Researcher: The target is the bacterial molybdopterin synthase catalytic subunit: MIAEITRAKIDGWRFDLRAHPQPQAGAEVVFTGVVRDTEGGRRIGALVYEHYEGMAQKELEKLALGAAERFGILDLRCVHRVGVIPVHEAAIVVLVRSKHRAEGFAAASWFMDRLKEVVPIWKTGSREA

The starting antibody Fv, numbered sequentially along each chain, is: VH: EVQLQQSGPELVRPGASMKISCKASGYNLTNSFSNWVKQSHGKNLEWIGLIFLAKGGTSYNQKFKGKATLTVDKSSSTAYMELLSLTSEDSAVYYCARLFYNVNSGFRLQYWGQGTTLTVSS VL: QAVVTQESALTTSPGETVTLTCRSSTGAVTDSNYANWVQEKPDHLFTGLIGGTSNRLPGVPARFSGSLIGDKAALTITGAQTEDEAIYFCALDHSSTWVFGGGTKLTVL

Modeller: However plausible, the structures and binding effects here are predictions, not measurements.

Researcher: Will heavy-chain Phe52Leu with light-chain Ser96Ile let the binder engage the target more strongly?

Modeller: No, less strongly, by prediction. Phe52 lies against target Pro120 and Trp122, while Ser96 touches target Tyr52 and Met55 and hydrogen-bonds to the latter's backbone. Isoleucine cannot make that side-chain bond, but the variant has no reliable pose to confirm a cause.

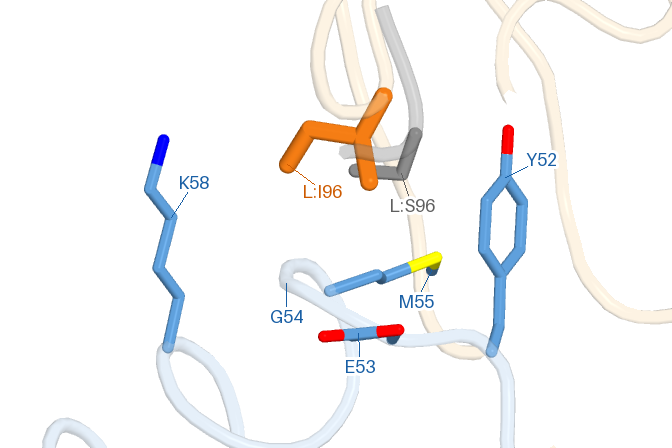
Light-chain Ser96Ile near target Tyr52 and Met55, with the old side chain gray, the new orange and target residues blue. Here and below, any dashes link polar atoms that lie close in one sampled model; the text goes by what most predictions agree on, which may be fewer bonds.

Researcher: What's the verdict on heavy-chain Phe33Tyr with light-chain Ser96Asp?

Modeller: Unfavourable, with much weaker predicted binding. Phe33 nestles among target Tyr52, Pro120 and Trp122. The new placement is uncertain, but a hydroxyl there, or a charge beside target Met55, may be costly to bury.

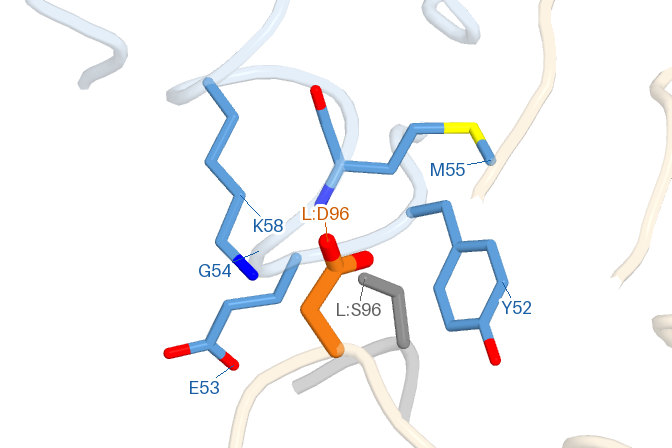
Light-chain Ser96Asp near target Tyr52 and Met55, overlaid on the earlier pose.

Researcher: Does the variant with heavy-chain Phe52Leu and light-chain Ser96Tyr hold on as well as the working design?

Modeller: No, it is predicted to hold on less well, in no clear orientation. Leucine offers target Trp122 no ring, and tyrosine may crowd serine's spot. Either could be responsible.

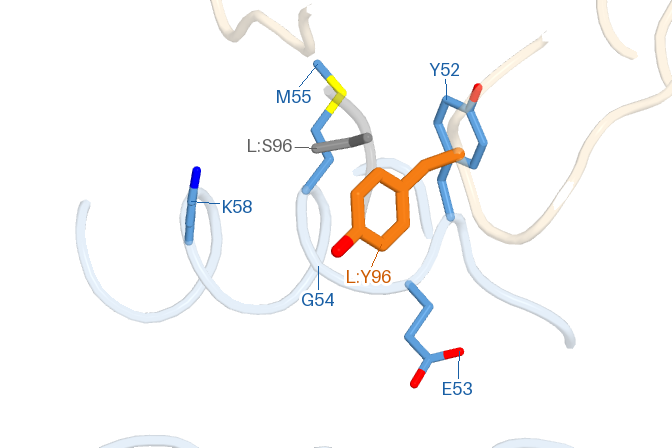
Light-chain Ser96Tyr near target Tyr52, Met55 and Lys58.

Researcher: Is binding lower or higher after heavy-chain Phe52Trp with light-chain Asp93Glu?

Modeller: Lower, the model says, and the pose is unresolved. Asp93, in CDR-L3, hydrogen-bonds to target Tyr52. Longer glutamate might misplace that bond, or tryptophan might overfill the space by target Pro120.

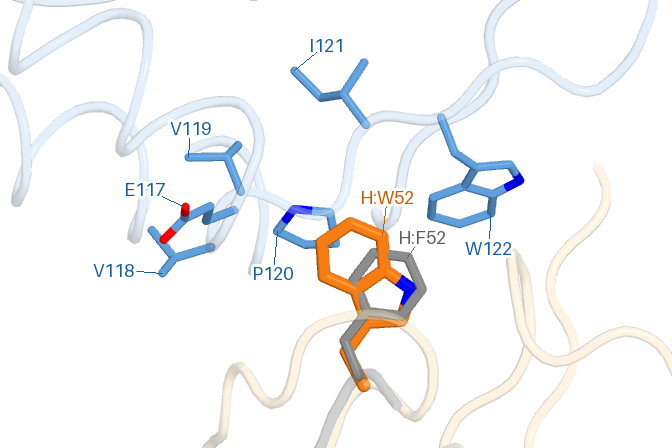
Heavy-chain Phe52Trp near target Pro120 and Trp122.

Researcher: After heavy-chain Ser105Asp with light-chain His94Tyr, does the binder bind more or less avidly?

Modeller: Less avidly, the prediction suggests. Neither original residue steadily touches the target and the variant's pose is uncertain, so contacts don't explain this.

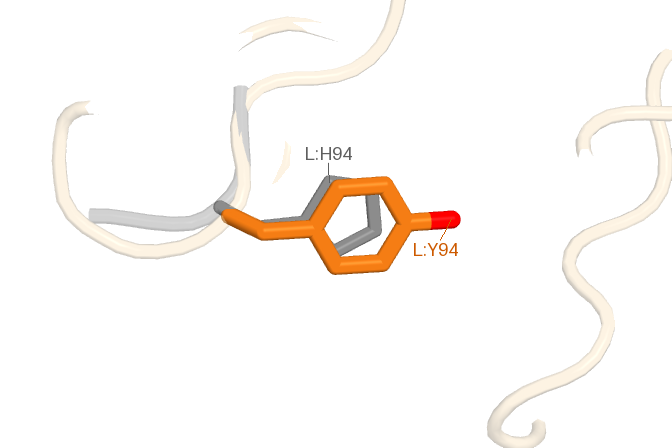
Light-chain His94Tyr overlaid on the earlier pose, with no target residue close enough to draw.

Researcher: If heavy-chain Leu50Gln and Phe107Leu were the only differences from the working design, would binding remain the same?

Modeller: No, it is expected to decrease. Both original residues rest on target Tyr52, and Leu50 also meets target Met55. Polar glutamine may suit that greasy patch poorly, though no dependable pose shows it.

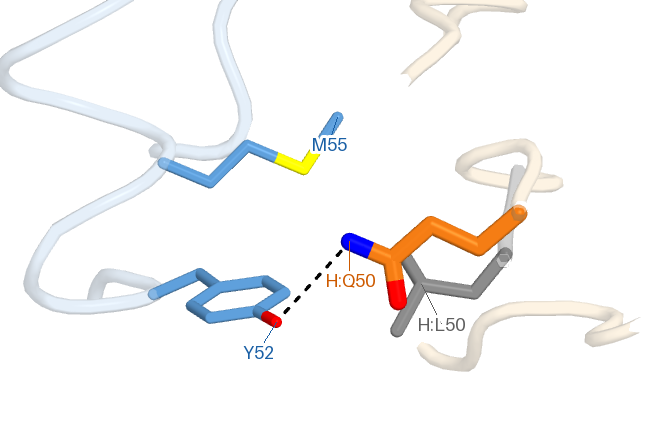
Heavy-chain Leu50Gln near target Tyr52 and Met55.

Researcher: Will heavy-chain Lys55Arg with light-chain Ser96Asn strengthen engagement?

Modeller: No, predicted engagement is far weaker. Lys55, in CDR-H2, runs along target Lys116 to Val118 and hydrogen-bonds to the backbone of target Val119 and Ile121. Arginine keeps the charge, but its broad tip may not fit, and asparagine enlarges position 96. The new contacts are unclear.

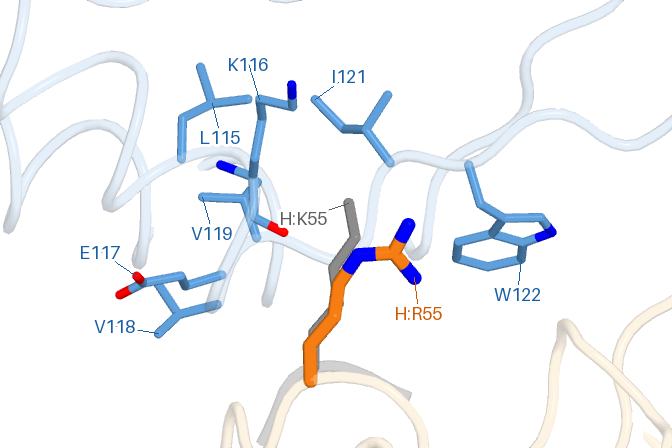
Heavy-chain Lys55Arg near target Val119 and Ile121, overlaid on the earlier pose.

Researcher: What's the verdict on heavy-chain Leu50Phe with Tyr101Asn?

Modeller: Unfavourable: computed binding weakens, with no settled pose. Tyr101, in CDR-H3, leans on target Glu50 and Trp122. Asparagine offers less nonpolar surface there, and phenylalanine may be too bulky at 50.

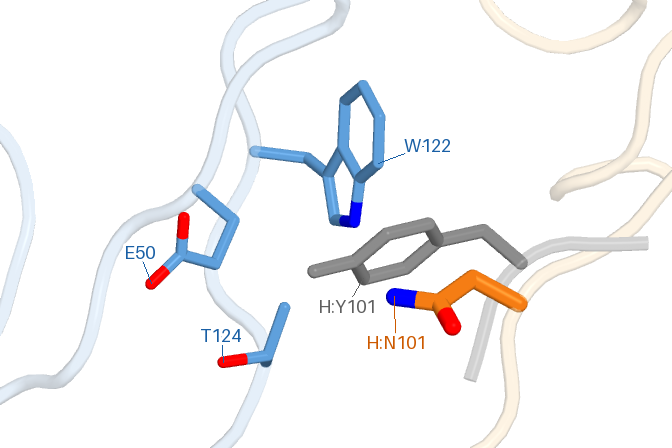
Heavy-chain Tyr101Asn near target Glu50 and Trp122, overlaid on the earlier pose.

Researcher: Does the variant with heavy-chain Phe107Met and light-chain Ser96Gly hold on as well?

Modeller: Yes, and far better by prediction, so it becomes the working design. Methionine keeps phenylalanine's contact with target Tyr52. Glycine gives up serine's hydrogen bond and only grazes the target, while heavy-chain Leu50 leaves target Tyr52. However, light-chain Ser95 now reaches target Gly54. Perhaps losing a side chain lets CDR-L3 settle closer, though methionine may contribute too.

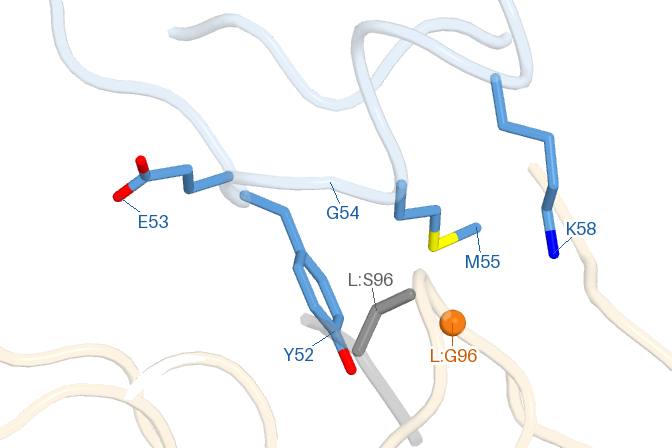
Light-chain Ser96Gly near target Tyr52, Gly54 and Met55.

Researcher: Is binding lower or higher after heavy-chain Met107Phe with light-chain Ser95Asp?

Modeller: Lower, as modelled. Phenylalanine still meets target Tyr52, and heavy-chain Ser59 gains contact with target Met55. Aspartate stays against target Gly54, but position 95 loses its backbone hydrogen bond to target Lys58. That loss or the returning ring could explain it.

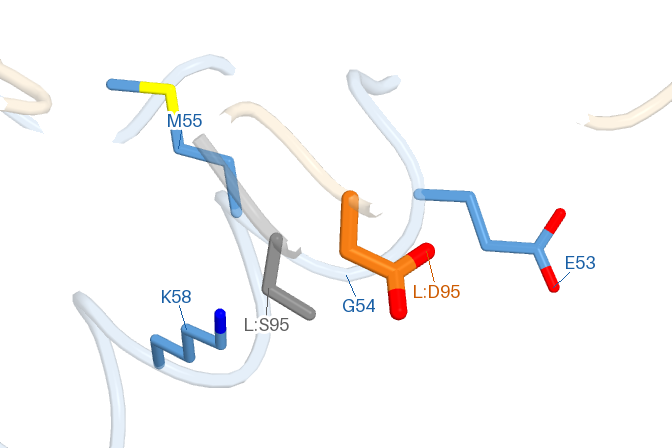
Light-chain Ser95Asp near target Gly54 and Lys58.

Researcher: After heavy-chain Tyr101Ile with light-chain Tyr34Phe, is binding more or less avid?

Modeller: More avid, the model suggests, and both substitutions join the working design. Isoleucine trades target Glu50 for Tyr52 while keeping Trp122, so it bridges two aromatic rings. Phe34 sits against target Glu53, which tyrosine only brushed, and heavy-chain Leu50 regains target Tyr52. Snugger nonpolar packing is a plausible reason.

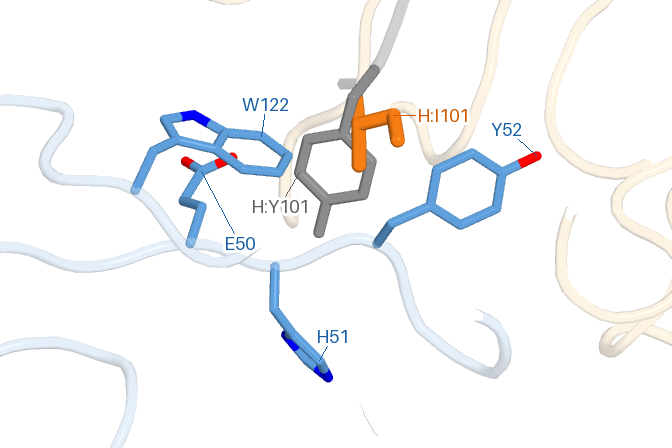
Heavy-chain Tyr101Ile near target Glu50, Tyr52 and Trp122.

Researcher: With only heavy-chain Phe33Tyr and Ile101Thr changed, would binding remain the same?

Modeller: No, it is predicted to fall sharply, with no trustworthy pose. Both original residues touch target Tyr52 and Trp122, and each replacement brings a hydroxyl to this apparently water-excluding cluster.

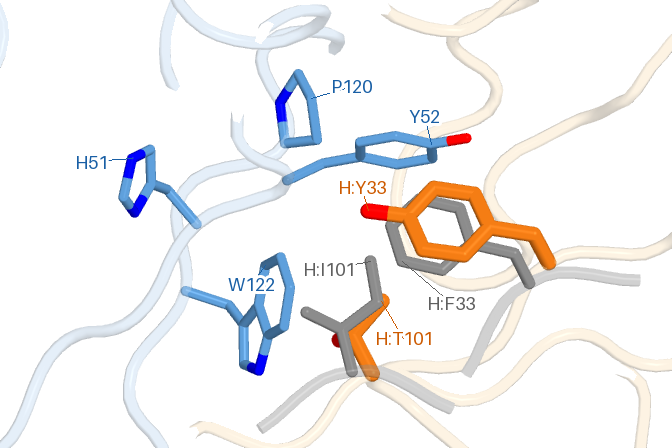
Heavy-chain Phe33Tyr and Ile101Thr near target Tyr52, Pro120 and Trp122.

Researcher: Will heavy-chain Phe33Lys with light-chain Ser95Ala let the binder engage more strongly?

Modeller: No, far less strongly in the model, and its placement is unclear. Lysine swaps the ring between target Tyr52 and Trp122 for a charge. Ser95 touches target Gly54 and Lys58, but its hydrogen bond uses backbone, which alanine retains. That makes lysine the likelier cause, though unproven.

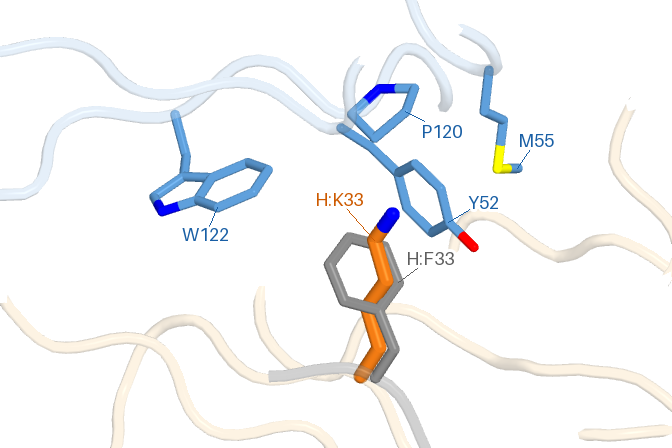
Heavy-chain Phe33Lys near target Tyr52, Pro120 and Trp122, overlaid on the earlier pose.

Researcher: What's the verdict on heavy-chain Val103Ala with light-chain Phe34Val?

Modeller: Neutral. Predicted binding is about unchanged, and the working design stays. Position 103 skims target Arg7 and Glu50 either way, while Val34 loses the contact with target Glu53. Both positions seem peripheral, hinting that isoleucine mattered more in the earlier pairing with Tyr34Phe.

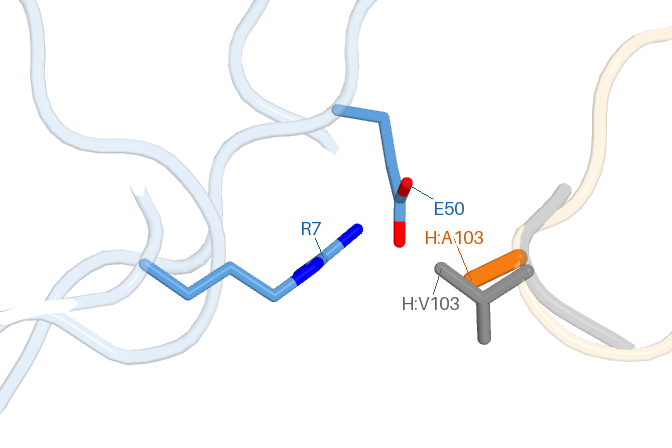
Heavy-chain Val103Ala near target Arg7 and Glu50.

Researcher: Does the variant with heavy-chain Gly57Ala and Thr58His hold on as well?

Modeller: Yes, it is predicted to hold on even better, and becomes the working design. Gly57 hardly reached target Glu117 and Val118, whereas alanine's methyl rests on target Pro120, which heavy-chain Phe52 relinquishes. Heavy-chain Lys55 gains contact with target Val119, and heavy-chain Gly56 forms a backbone-to-backbone hydrogen bond with target Glu117. Histidine, like threonine, only brushes target Met55, so alanine may be what reseats CDR-H2.

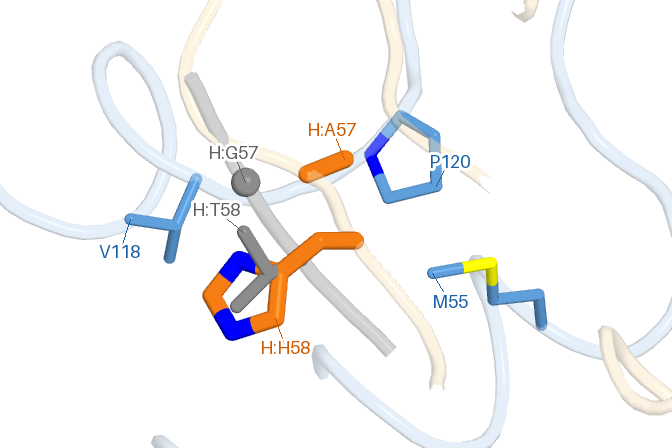
Heavy-chain Gly57Ala and Thr58His near target Met55, Val118 and Pro120.

Researcher: Is binding lower or higher after heavy-chain Ala57Gly with light-chain Gly96Ser?

Modeller: Much lower, by prediction. Target Pro120 passes from position 57 back to heavy-chain Phe52, and those new Lys55 and Gly56 interactions vanish although heavy-chain His58 remains. Ser96 presses on target Tyr52 and Met55 again, without its former hydrogen bond. This fits both earlier inferences but cannot separate them.

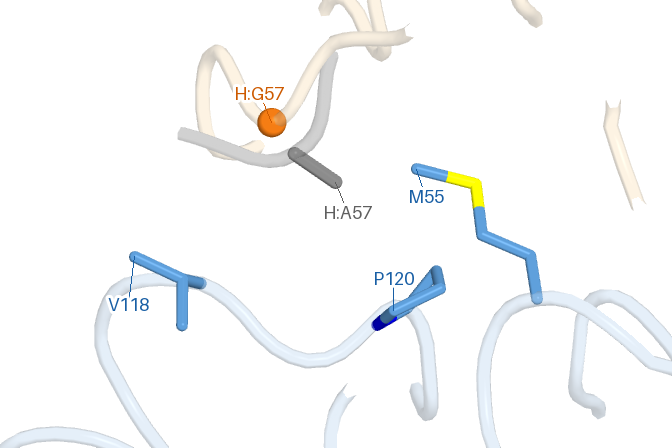
Heavy-chain Ala57Gly near target Met55, Val118 and Pro120.

Researcher: Which design is best overall?

Modeller: The one carrying heavy-chain Gly57Ala, Thr58His, Tyr101Ile and Phe107Met with light-chain Tyr34Phe and Ser96Gly. It has a confidently modelled interface and far better predicted binding than the start: VH: EVQLQQSGPELVRPGASMKISCKASGYNLTNSFSNWVKQSHGKNLEWIGLIFLAKGAHSYNQKFKGKATLTVDKSSSTAYMELLSLTSEDSAVYYCARLFINVNSGMRLQYWGQGTTLTVSS VL: QAVVTQESALTTSPGETVTLTCRSSTGAVTDSNFANWVQEKPDHLFTGLIGGTSNRLPGVPARFSGSLIGDKAALTITGAQTEDEAIYFCALDHSGTWVFGGGTKLTVL

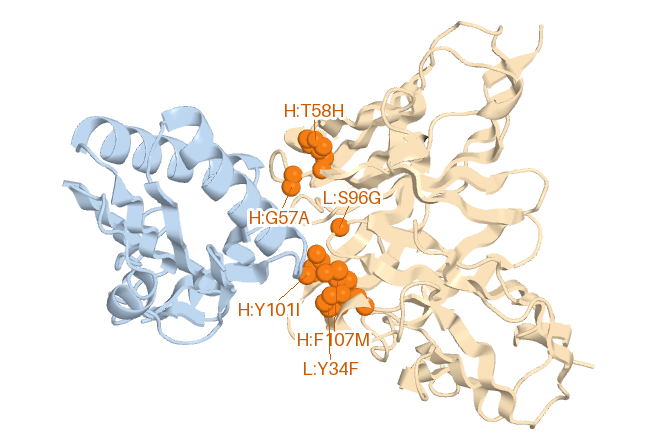
The final complex, with the target pale blue, the binder pale orange and side chains differing from the start as orange spheres.

Researcher: What does this target want from a binder?

Modeller: The predictions favour nonpolar side chains around target Tyr52, Pro120 and Trp122: heavy-chain Phe33, Leu50, Phe52, Ile101 and Met107, plus a small alanine at 57. They favour keeping the hydrogen bonds from light-chain Asp93 and Trp98 to target Tyr52, from heavy-chain Lys55 and Gly56 to the target backbone between Glu117 and Ile121, and from the light-chain Ser95 backbone to target Lys58. Glycine appears best at light-chain 96, while light-chain 34 and heavy-chain 103 look tolerant.

They argue against hydroxyls or charge at heavy-chain 33, small polar residues at heavy-chain 101, resizing heavy-chain Phe52 or Lys55, and bulk at light-chain 96. Since substitutions always come in pairs, each single-position preference remains an inference.